Antibody Fv designs against an AlpA family transcriptional regulator

The site on this AlpA family transcriptional regulator mixed basic side chains with hydrophobic patches. An antibody had to accommodate positive charges on both helix and strand while fitting the nonpolar surface between them. All structures and binding outcomes here were computed, and none was measured.

Target sequence: MALAFSPIATPTLLRLPGVCAQVGLSKSQIYRLIRAGDFPPPVRLGANSVAWPADQIGMWVHEKISAVRLV

Starting Fv: VH: EVQLVESGGGLVQPGGSLRLSCAASGFSINDYSIHWVRQAPGKGLEWLGEIDAGDSFTDYADSVKGRFTISADTSKNTAYLQMNSLRAEDTAVYYCARSDPDDIRIILDYWGQGTLVTVSS VL: DIQMTQSPSSLSASVGDRVTITCRASQDISWFLAWYQQKPGKAPKLLIYSADNLESGVPSRFSGSGSGTDFTLTISSLQPEDFATYYCQQELKYPVTFGQGTKVEIK

The two are predicted to dock like this:
Amino acid sequence: MALAFSPIATPTLLRLPGVCAQVGLSKSQIYRLIRAGDFPPPVRLGANSVAWPADQIGMWVHEKISAVRLV
Amino acid sequence: EVQLVESGGGLVQPGGSLRLSCAASGFSINDYSIHWVRQAPGKGLEWLGEIDAGDSFTDYADSVKGRFTISADTSKNTAYLQMNSLRAEDTAVYYCARSDPDDIRIILDYWGQGTLVTVSS
Amino acid sequence: DIQMTQSPSSLSASVGDRVTITCRASQDISWFLAWYQQKPGKAPKLLIYSADNLESGVPSRFSGSGSGTDFTLTISSLQPEDFATYYCQQELKYPVTFGQGTKVEIK
Repeated sequence: MALAFSPIATPTLLRLPGVCAQVGLSKSQIYRLIRAGDFPPPVRLGANSVAWPADQIGMWVHEKISAVRLV
Repeated sequence: EVQLVESGGGLVQPGGSLRLSCAASGFSINDYSIHWVRQAPGKGLEWLGEIDAGDSFTDYADSVKGRFTISADTSKNTAYLQMNSLRAEDTAVYYCARSDPDDIRIILDYWGQGTLVTVSS
Repeated sequence: DIQMTQSPSSLSASVGDRVTITCRASQDISWFLAWYQQKPGKAPKLLIYSADNLESGVPSRFSGSGSGTDFTLTISSLQPEDFATYYCQQELKYPVTFGQGTKVEIK
């Protein structure tokens, strides 16, 4: 019973296709944003394997929405 | 065999212009990014910029932005560095190098032999 | 910009010595670090990518370690062909930046 109702949120990892779908950007656009310092870099899963924490992607989206200021 | 060959270096006066070529073989520059990196005599490496010929993306270091332009001709499998308003501090060996634009990491896996540019009165 | 600082700037060593070169990034670059070897009059050659991955054809006496801001290149038993200058490079952000280099000379 306790395992079915964890009080600790389990972070979800997204692979690149899921990141692209979530933010509406292409792979090239995401990589260039990372290189510009404007998108969270991935975490390393293995020698040639990376993923993004879904909450960091969500935070990035929220930060972009919040940056639209009422002027 | 992957190869990059720079050419076009030489002696030029301050304020002058020069165009360098980076001829690629063993791969298509349409599938890779080409970077320009220079090294002043006895000094370290300085990245100048990149072109992804597949979608014409470019980026430049602040030290050369506005004076240097990177371009590519995919039909000749060649990238170019146009250098304008040259200064003495632009004296260096100029390398081209490639990276995989489908890799999130900027890794320069193959380099040319370099071409010397000397900017002197 | 991410500044990359290497230490030492130069060192003298004998064949067979264990050599350690360090590289510090001015900000967290996770594992995004490459090492290059450059011999006089030659282009740099990729040795290590992603902090600890050996490039194909690089001898196993070379190894890399570290993450975050502090990274190390180790040559376990220095060979005559290893006398060169070594550069680190962060793989993460524009502008691409290199350490100032570490010259390894014969003693």

Numbering is sequential along each chain. At the start, heavy-chain Asp52 and Asp55 formed salt bridges with target Arg32, and heavy-chain Asp102 with target Lys27. CDR-H3 and CDR-L3 converged on the target's helical Arg35, while CDR-L1 and CDR-L2 met its strand residue Arg44.

Design 1. Light-chain Asp52Leu, in CDR-L2, was predicted to bind much more weakly than the starting Fv. The aspartate had formed a salt bridge with target Arg44, and with leucine the complex could not be modelled reliably. An unanswered positive charge was a likely cause.

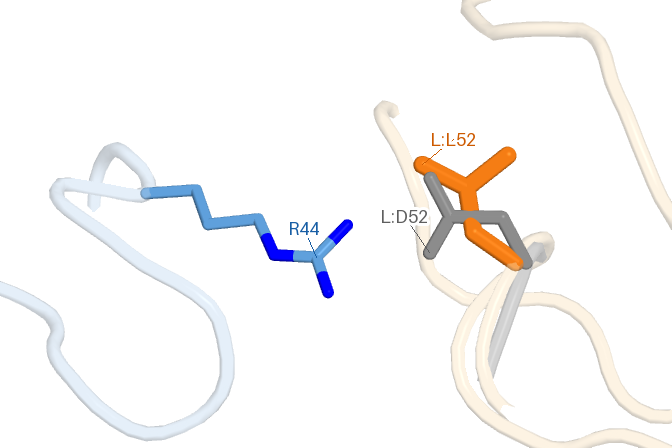
Light-chain Asp52Leu laid onto the earlier pose near target Arg44, with the old side chain gray, the new one orange and target residues blue. Only one of the repeated predictions is pictured each time, with dashes for its possible hydrogen bonds; the discussion ignores those that don't recur across predictions.

Design 2. Light-chain Leu92Tyr, in CDR-L3, was inferior by the score. Leucine had only grazed target Ile34, Arg35 and Pro41. The tyrosine variant had no dependable binding geometry, so a poor fit of the larger, more polar ring remained a conjecture.

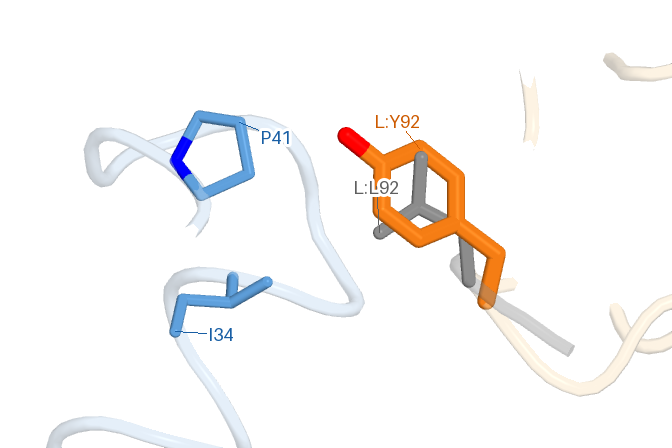
Light-chain Leu92Tyr with target Ile34 and Pro41.

Design 3. For heavy-chain Asp103Ala, in CDR-H3, the predicted effect was strongly negative. Asp103 had made a hydrogen bond to target Arg35 involving backbone, and the alanine variant could not be placed with confidence. The carboxylate may have supported the loop's shape or complemented the basic helix.

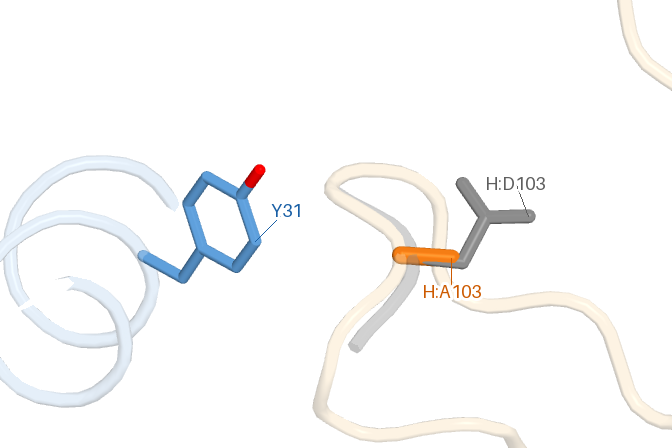
Heavy-chain Asp103Ala with target Tyr31.

Design 4. Heavy-chain Ile104Trp and light-chain Trp31Glu together were predicted to be very harmful. Ile104, in CDR-H3, had nestled among target Tyr31, Ile34, Pro42 and Trp52, while the CDR-L1 tryptophan had covered target Arg44 and Val50. No reliable pose emerged. Crowding at the first position or lost nonpolar surface at the second could have been responsible.

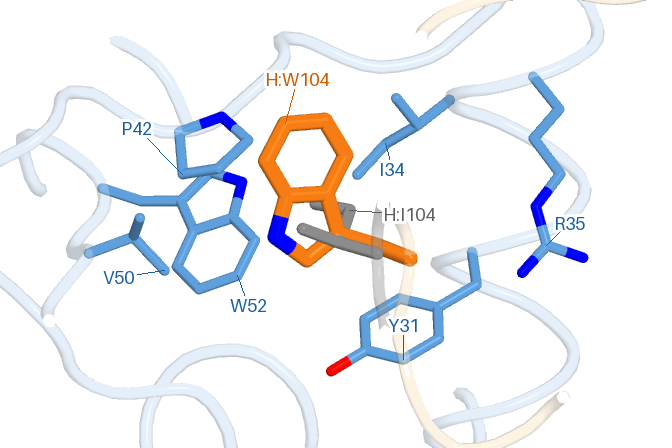
Heavy-chain Ile104Trp with target Tyr31, Ile34, Arg35, Pro42, Val50 and Trp52.

Design 5. With light-chain Phe32Gly, in CDR-L1, the Fv was predicted to bind more weakly. The ring had rested on target Pro42, whereas glycine made no lasting contact. Heavy-chain Ile104 and light-chain Tyr94 gained hydrogen bonds to target Arg35, but Ile104 left target Trp52 and CDR-L2 lost its polar links to target Arg44. The ring apparently helped seat its neighbours.

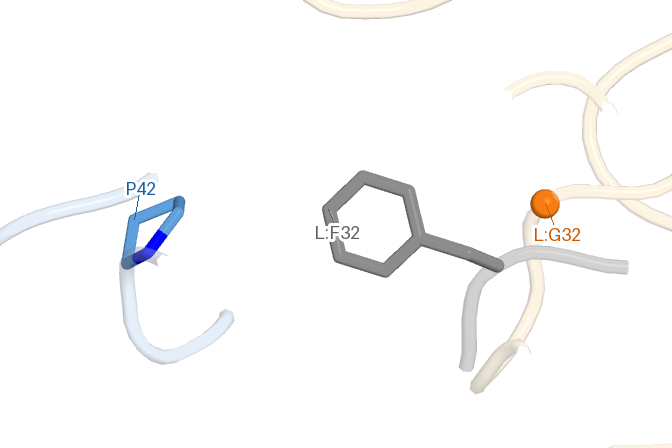
Light-chain Phe32Gly with target Pro42.

Design 6. Heavy-chain Phe57Tyr and light-chain Lys93Arg together were predicted to bind more tightly. In CDR-H2, tyrosine lay against target Arg32 as phenylalanine had. In CDR-L3, arginine kept lysine's packing on target Arg35 and Gly37 and added a hydrogen bond to the backbone of target Ile34, a contact suited to its guanidinium. Neither mutation was tested alone, so the gain belonged to the pair. Both were carried forward in the best design so far.

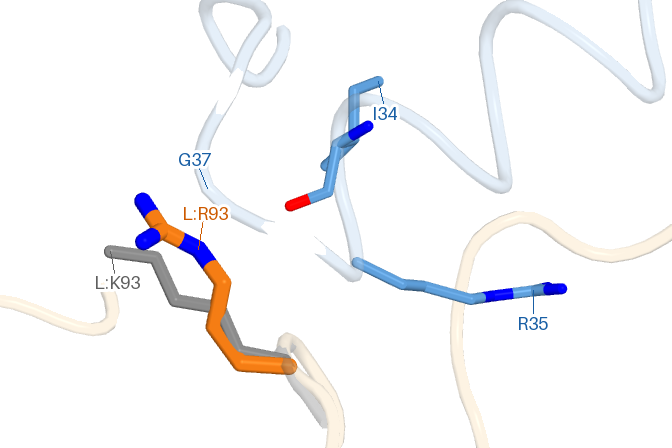
Light-chain Lys93Arg with target Ile34, Arg35 and Gly37.

Design 7. Light-chain Leu92Ser was far inferior by the score to Design 6. Of leucine's faint contacts, serine retained only target Arg35. Light-chain Tyr94 gained a hydrogen bond to that arginine, but heavy-chain Ile104 lost target Trp52, light-chain Phe32 lost target Pro42, and light-chain Ser50 lost its hydrogen bond to target Arg44. Leucine seemed to support the surrounding interface.

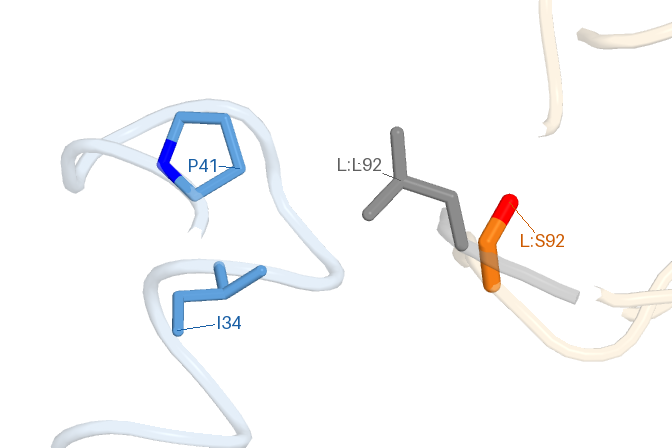
Light-chain Leu92Ser with target Ile34 and Pro41.

Design 8. Light-chain Phe32Leu was predicted to be harmful. Leucine did not sustain the ring's contact with target Pro42. The CDR-L2 salt bridge and hydrogen bond to target Arg44 disappeared, as did the bond from light-chain Arg93 to target Ile34. Taken with glycine, this suggested that a flat aromatic face mattered beyond simple hydrophobicity.

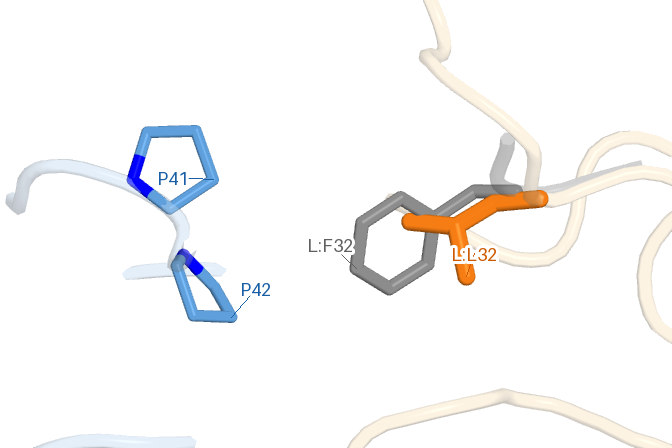
Light-chain Phe32Leu with target Pro41 and Pro42.

Design 9. Light-chain Asn53Val, in CDR-L2, was predicted to be harmless, with no clear benefit. Asparagine had brushed target Arg44, and valine brushed both Arg44 and Ala47. Heavy-chain Arg105 gained a hydrogen bond to target Asn48. The position appeared peripheral, and the mutation was not kept.

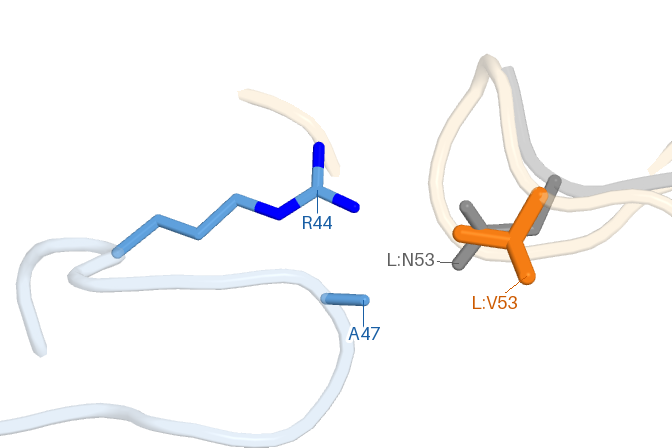
Light-chain Asn53Val with target Arg44 and Ala47.

Design 10. Combining light-chain Leu92Glu and Tyr94Arg had a strongly negative predicted effect. Tyr94, in CDR-L3, had lain against target Arg35 and shared a backbone-to-backbone hydrogen bond with it. The variant's pose was too uncertain to interpret. Either an acid in leucine's largely nonpolar surroundings or a positive charge beside Arg35 could have hurt.

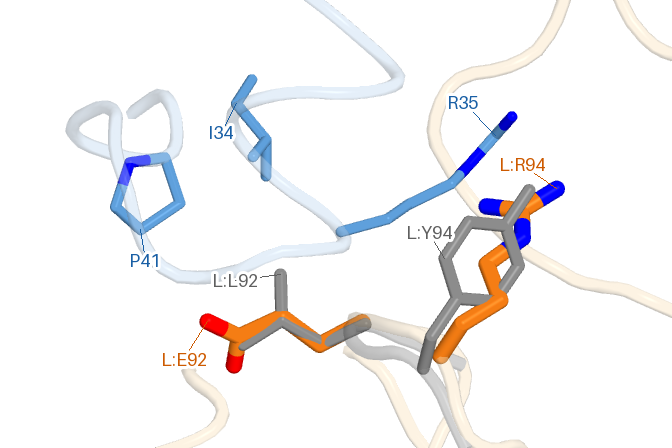
Light-chain Leu92Glu and Tyr94Arg laid onto the earlier pose, with target Ile34, Arg35 and Pro41.

Design 11. Heavy-chain Tyr57Trp was about level by the score with the best design so far. Tryptophan took over tyrosine's packing against target Arg32, while light-chain Ser50 lost its hydrogen bond to target Arg44. The larger ring offered no evident advantage, and tyrosine stayed.

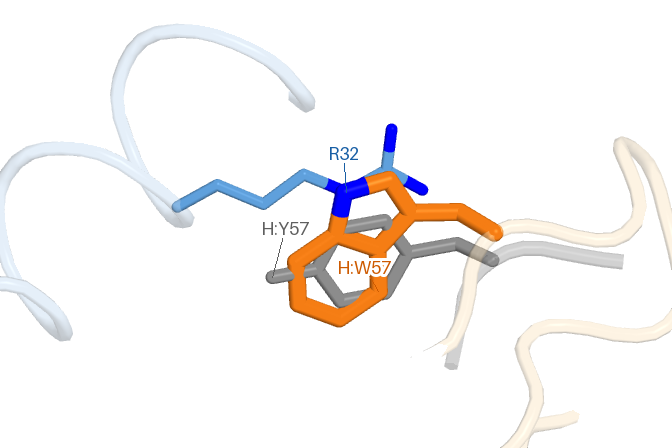
Heavy-chain Tyr57Trp with target Arg32.

Design 12. Light-chain Trp31Asp was predicted to bind more weakly. Tryptophan had spanned target Arg44 and Val50, but aspartate scarcely reached Arg44 and formed no salt bridge. The pose shifted, bringing heavy-chain Arg105 near the like-charged Arg44 and breaking the salt bridge to target Lys27 and packing contacts with target Trp52 and Pro42. Light-chain Tyr94 gained contacts with target Arg35 and Ala36, yet broad coverage seemed more useful here than an opposite charge.

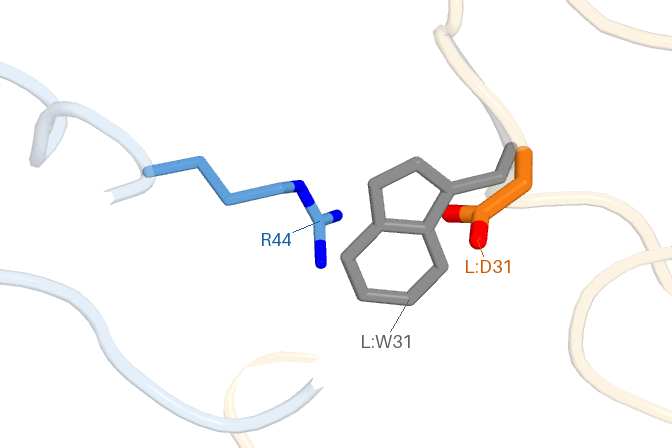
Light-chain Trp31Asp with target Arg44, the old binder laid onto the new pose.

Design 13. Heavy-chain Ile104Val was superior by the score. Valine kept isoleucine's contacts with target Tyr31, Ile34 and Pro42, gave up target Trp52, and gained a backbone hydrogen bond to target Arg35. Neighbouring heavy-chain Arg105 formed hydrogen bonds to target Asn48 and the backbone of target Ala47. The shorter side chain may have let CDR-H3 settle more favourably. Added to the Design 6 mutations, it gave the best design so far.

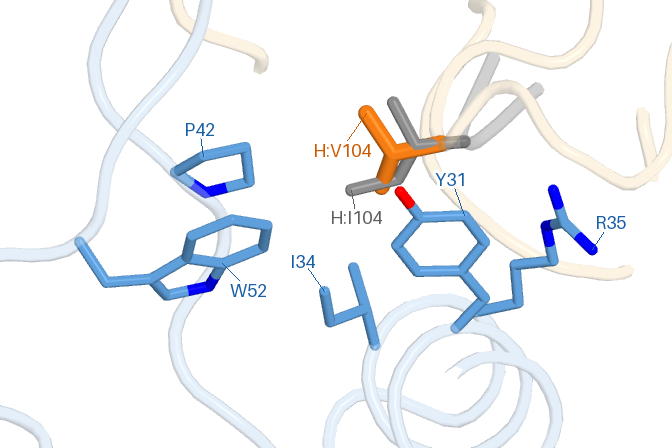
Heavy-chain Ile104Val with target Tyr31, Ile34, Arg35, Pro42 and Trp52.

Design 14. Light-chain Leu92Asp was predicted to bind much more weakly than Design 13. Leucine's light contacts gave way to a complex with no trustworthy pose. Although target Arg35 was close, the cost of desolvating a carboxylate beside target Ile34 and Pro41 may have outweighed any attraction.

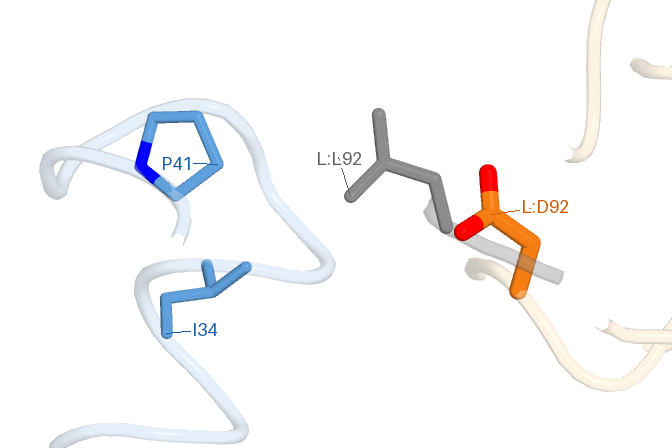
Light-chain Leu92Asp with target Ile34 and Pro41.

Design 15. The pairing of light-chain Asp52Leu and Leu92Phe was predicted to be very harmful. Phenylalanine packed against target Pro41 more fully than leucine had, but position 52 traded its salt bridge with target Arg44 for a glancing contact. Asp52Leu alone had a large predicted cost in Design 1 and could have explained this result, leaving phenylalanine's own effect unknown.

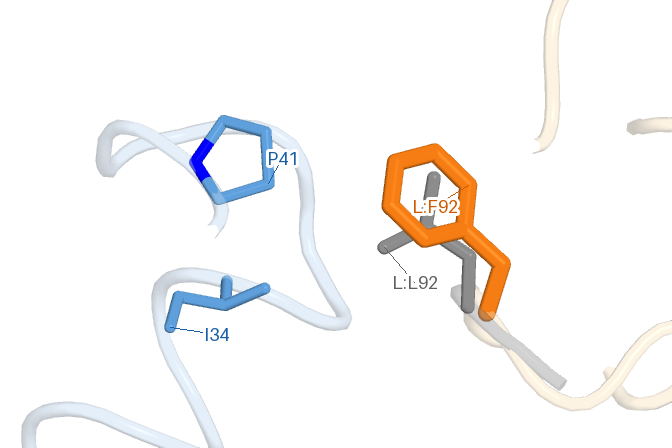
Light-chain Leu92Phe with target Ile34 and Pro41.

Design 16. For light-chain Tyr94Arg alone, the predicted effect was negative. Arginine preserved both the main-chain hydrogen bond and the packing with target Arg35, but placed two positive charges close together. Repulsion was the likely penalty, which the neutral tyrosine ring had avoided.

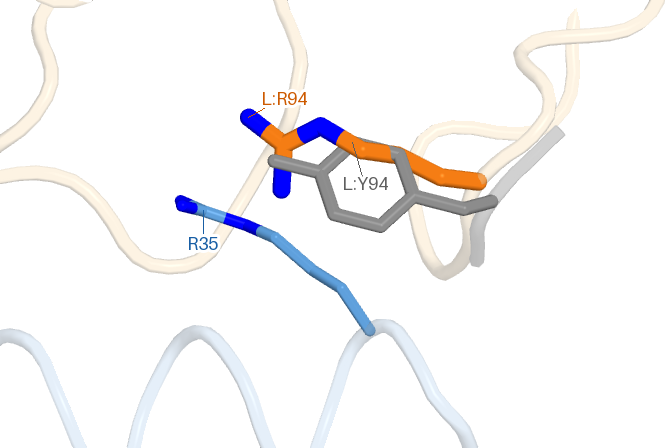
Light-chain Tyr94Arg with target Arg35.

Design 17. Heavy-chain Pro101Ser with light-chain Phe32Tyr was inferior by the score. In CDR-H3, proline had skimmed target Tyr31 and Arg35, and serine skimmed target Lys27 and Tyr31. Tyrosine exchanged phenylalanine's packing on target Pro41 and Pro42 for a hydrogen bond to the Pro42 backbone, and heavy-chain Val104 also lost Pro42. Reduced packing or a looser CDR-H3 could have been the cause, but the mutations were not separated.

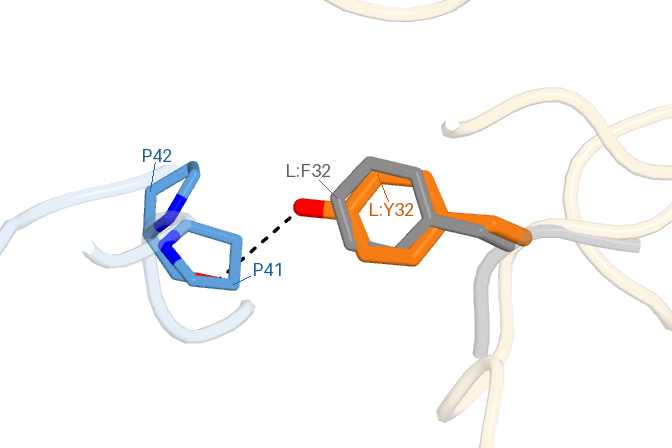
Light-chain Phe32Tyr with target Pro41 and Pro42.

Design 13 was the best overall, carrying heavy-chain Phe57Tyr and Ile104Val and light-chain Lys93Arg. It was predicted to bind much more tightly than the starting Fv, with a confidently modelled interface, although the hydrogen bond from light-chain Arg93 to target Ile34 did not persist in that model.

Final Fv: VH: EVQLVESGGGLVQPGGSLRLSCAASGFSINDYSIHWVRQAPGKGLEWLGEIDAGDSYTDYADSVKGRFTISADTSKNTAYLQMNSLRAEDTAVYYCARSDPDDVRIILDYWGQGTLVTVSS VL: DIQMTQSPSSLSASVGDRVTITCRASQDISWFLAWYQQKPGKAPKLLIYSADNLESGVPSRFSGSGSGTDFTLTISSLQPEDFATYYCQQELRYPVTFGQGTKVEIK

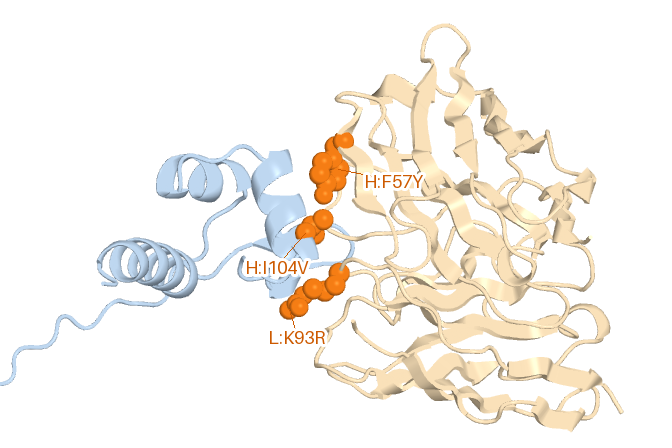
The final complex, with the target pale blue, the binder pale orange and side chains that differ from the start as orange spheres.

The predictions favoured acids at light-chain 52, facing target Arg44, and heavy-chain 103, near target Arg35. The salt bridges from heavy-chain Asp52, Asp55 and Asp102 remained in the final model, though those residues were never varied. Aromatic faces were preferred at light-chain Trp31 over target Arg44 and Val50, light-chain Phe32 on the target prolines, and light-chain Tyr94 against target Arg35. The target's Tyr31, Ile34 and Pro42 patch suited a compact branched residue at heavy-chain 104, with valine ahead of isoleucine. Heavy-chain Tyr57 and light-chain Arg93 were favoured as a pair, and light-chain 92 did best as leucine despite its sparse contacts.

The predictions argued against polar or charged replacements at light-chain 92, loss of the ring at light-chain 32, and a positive charge at light-chain 94. Even on this basic surface, they favoured keeping existing salt bridges over adding acids in place of hydrophobic residues.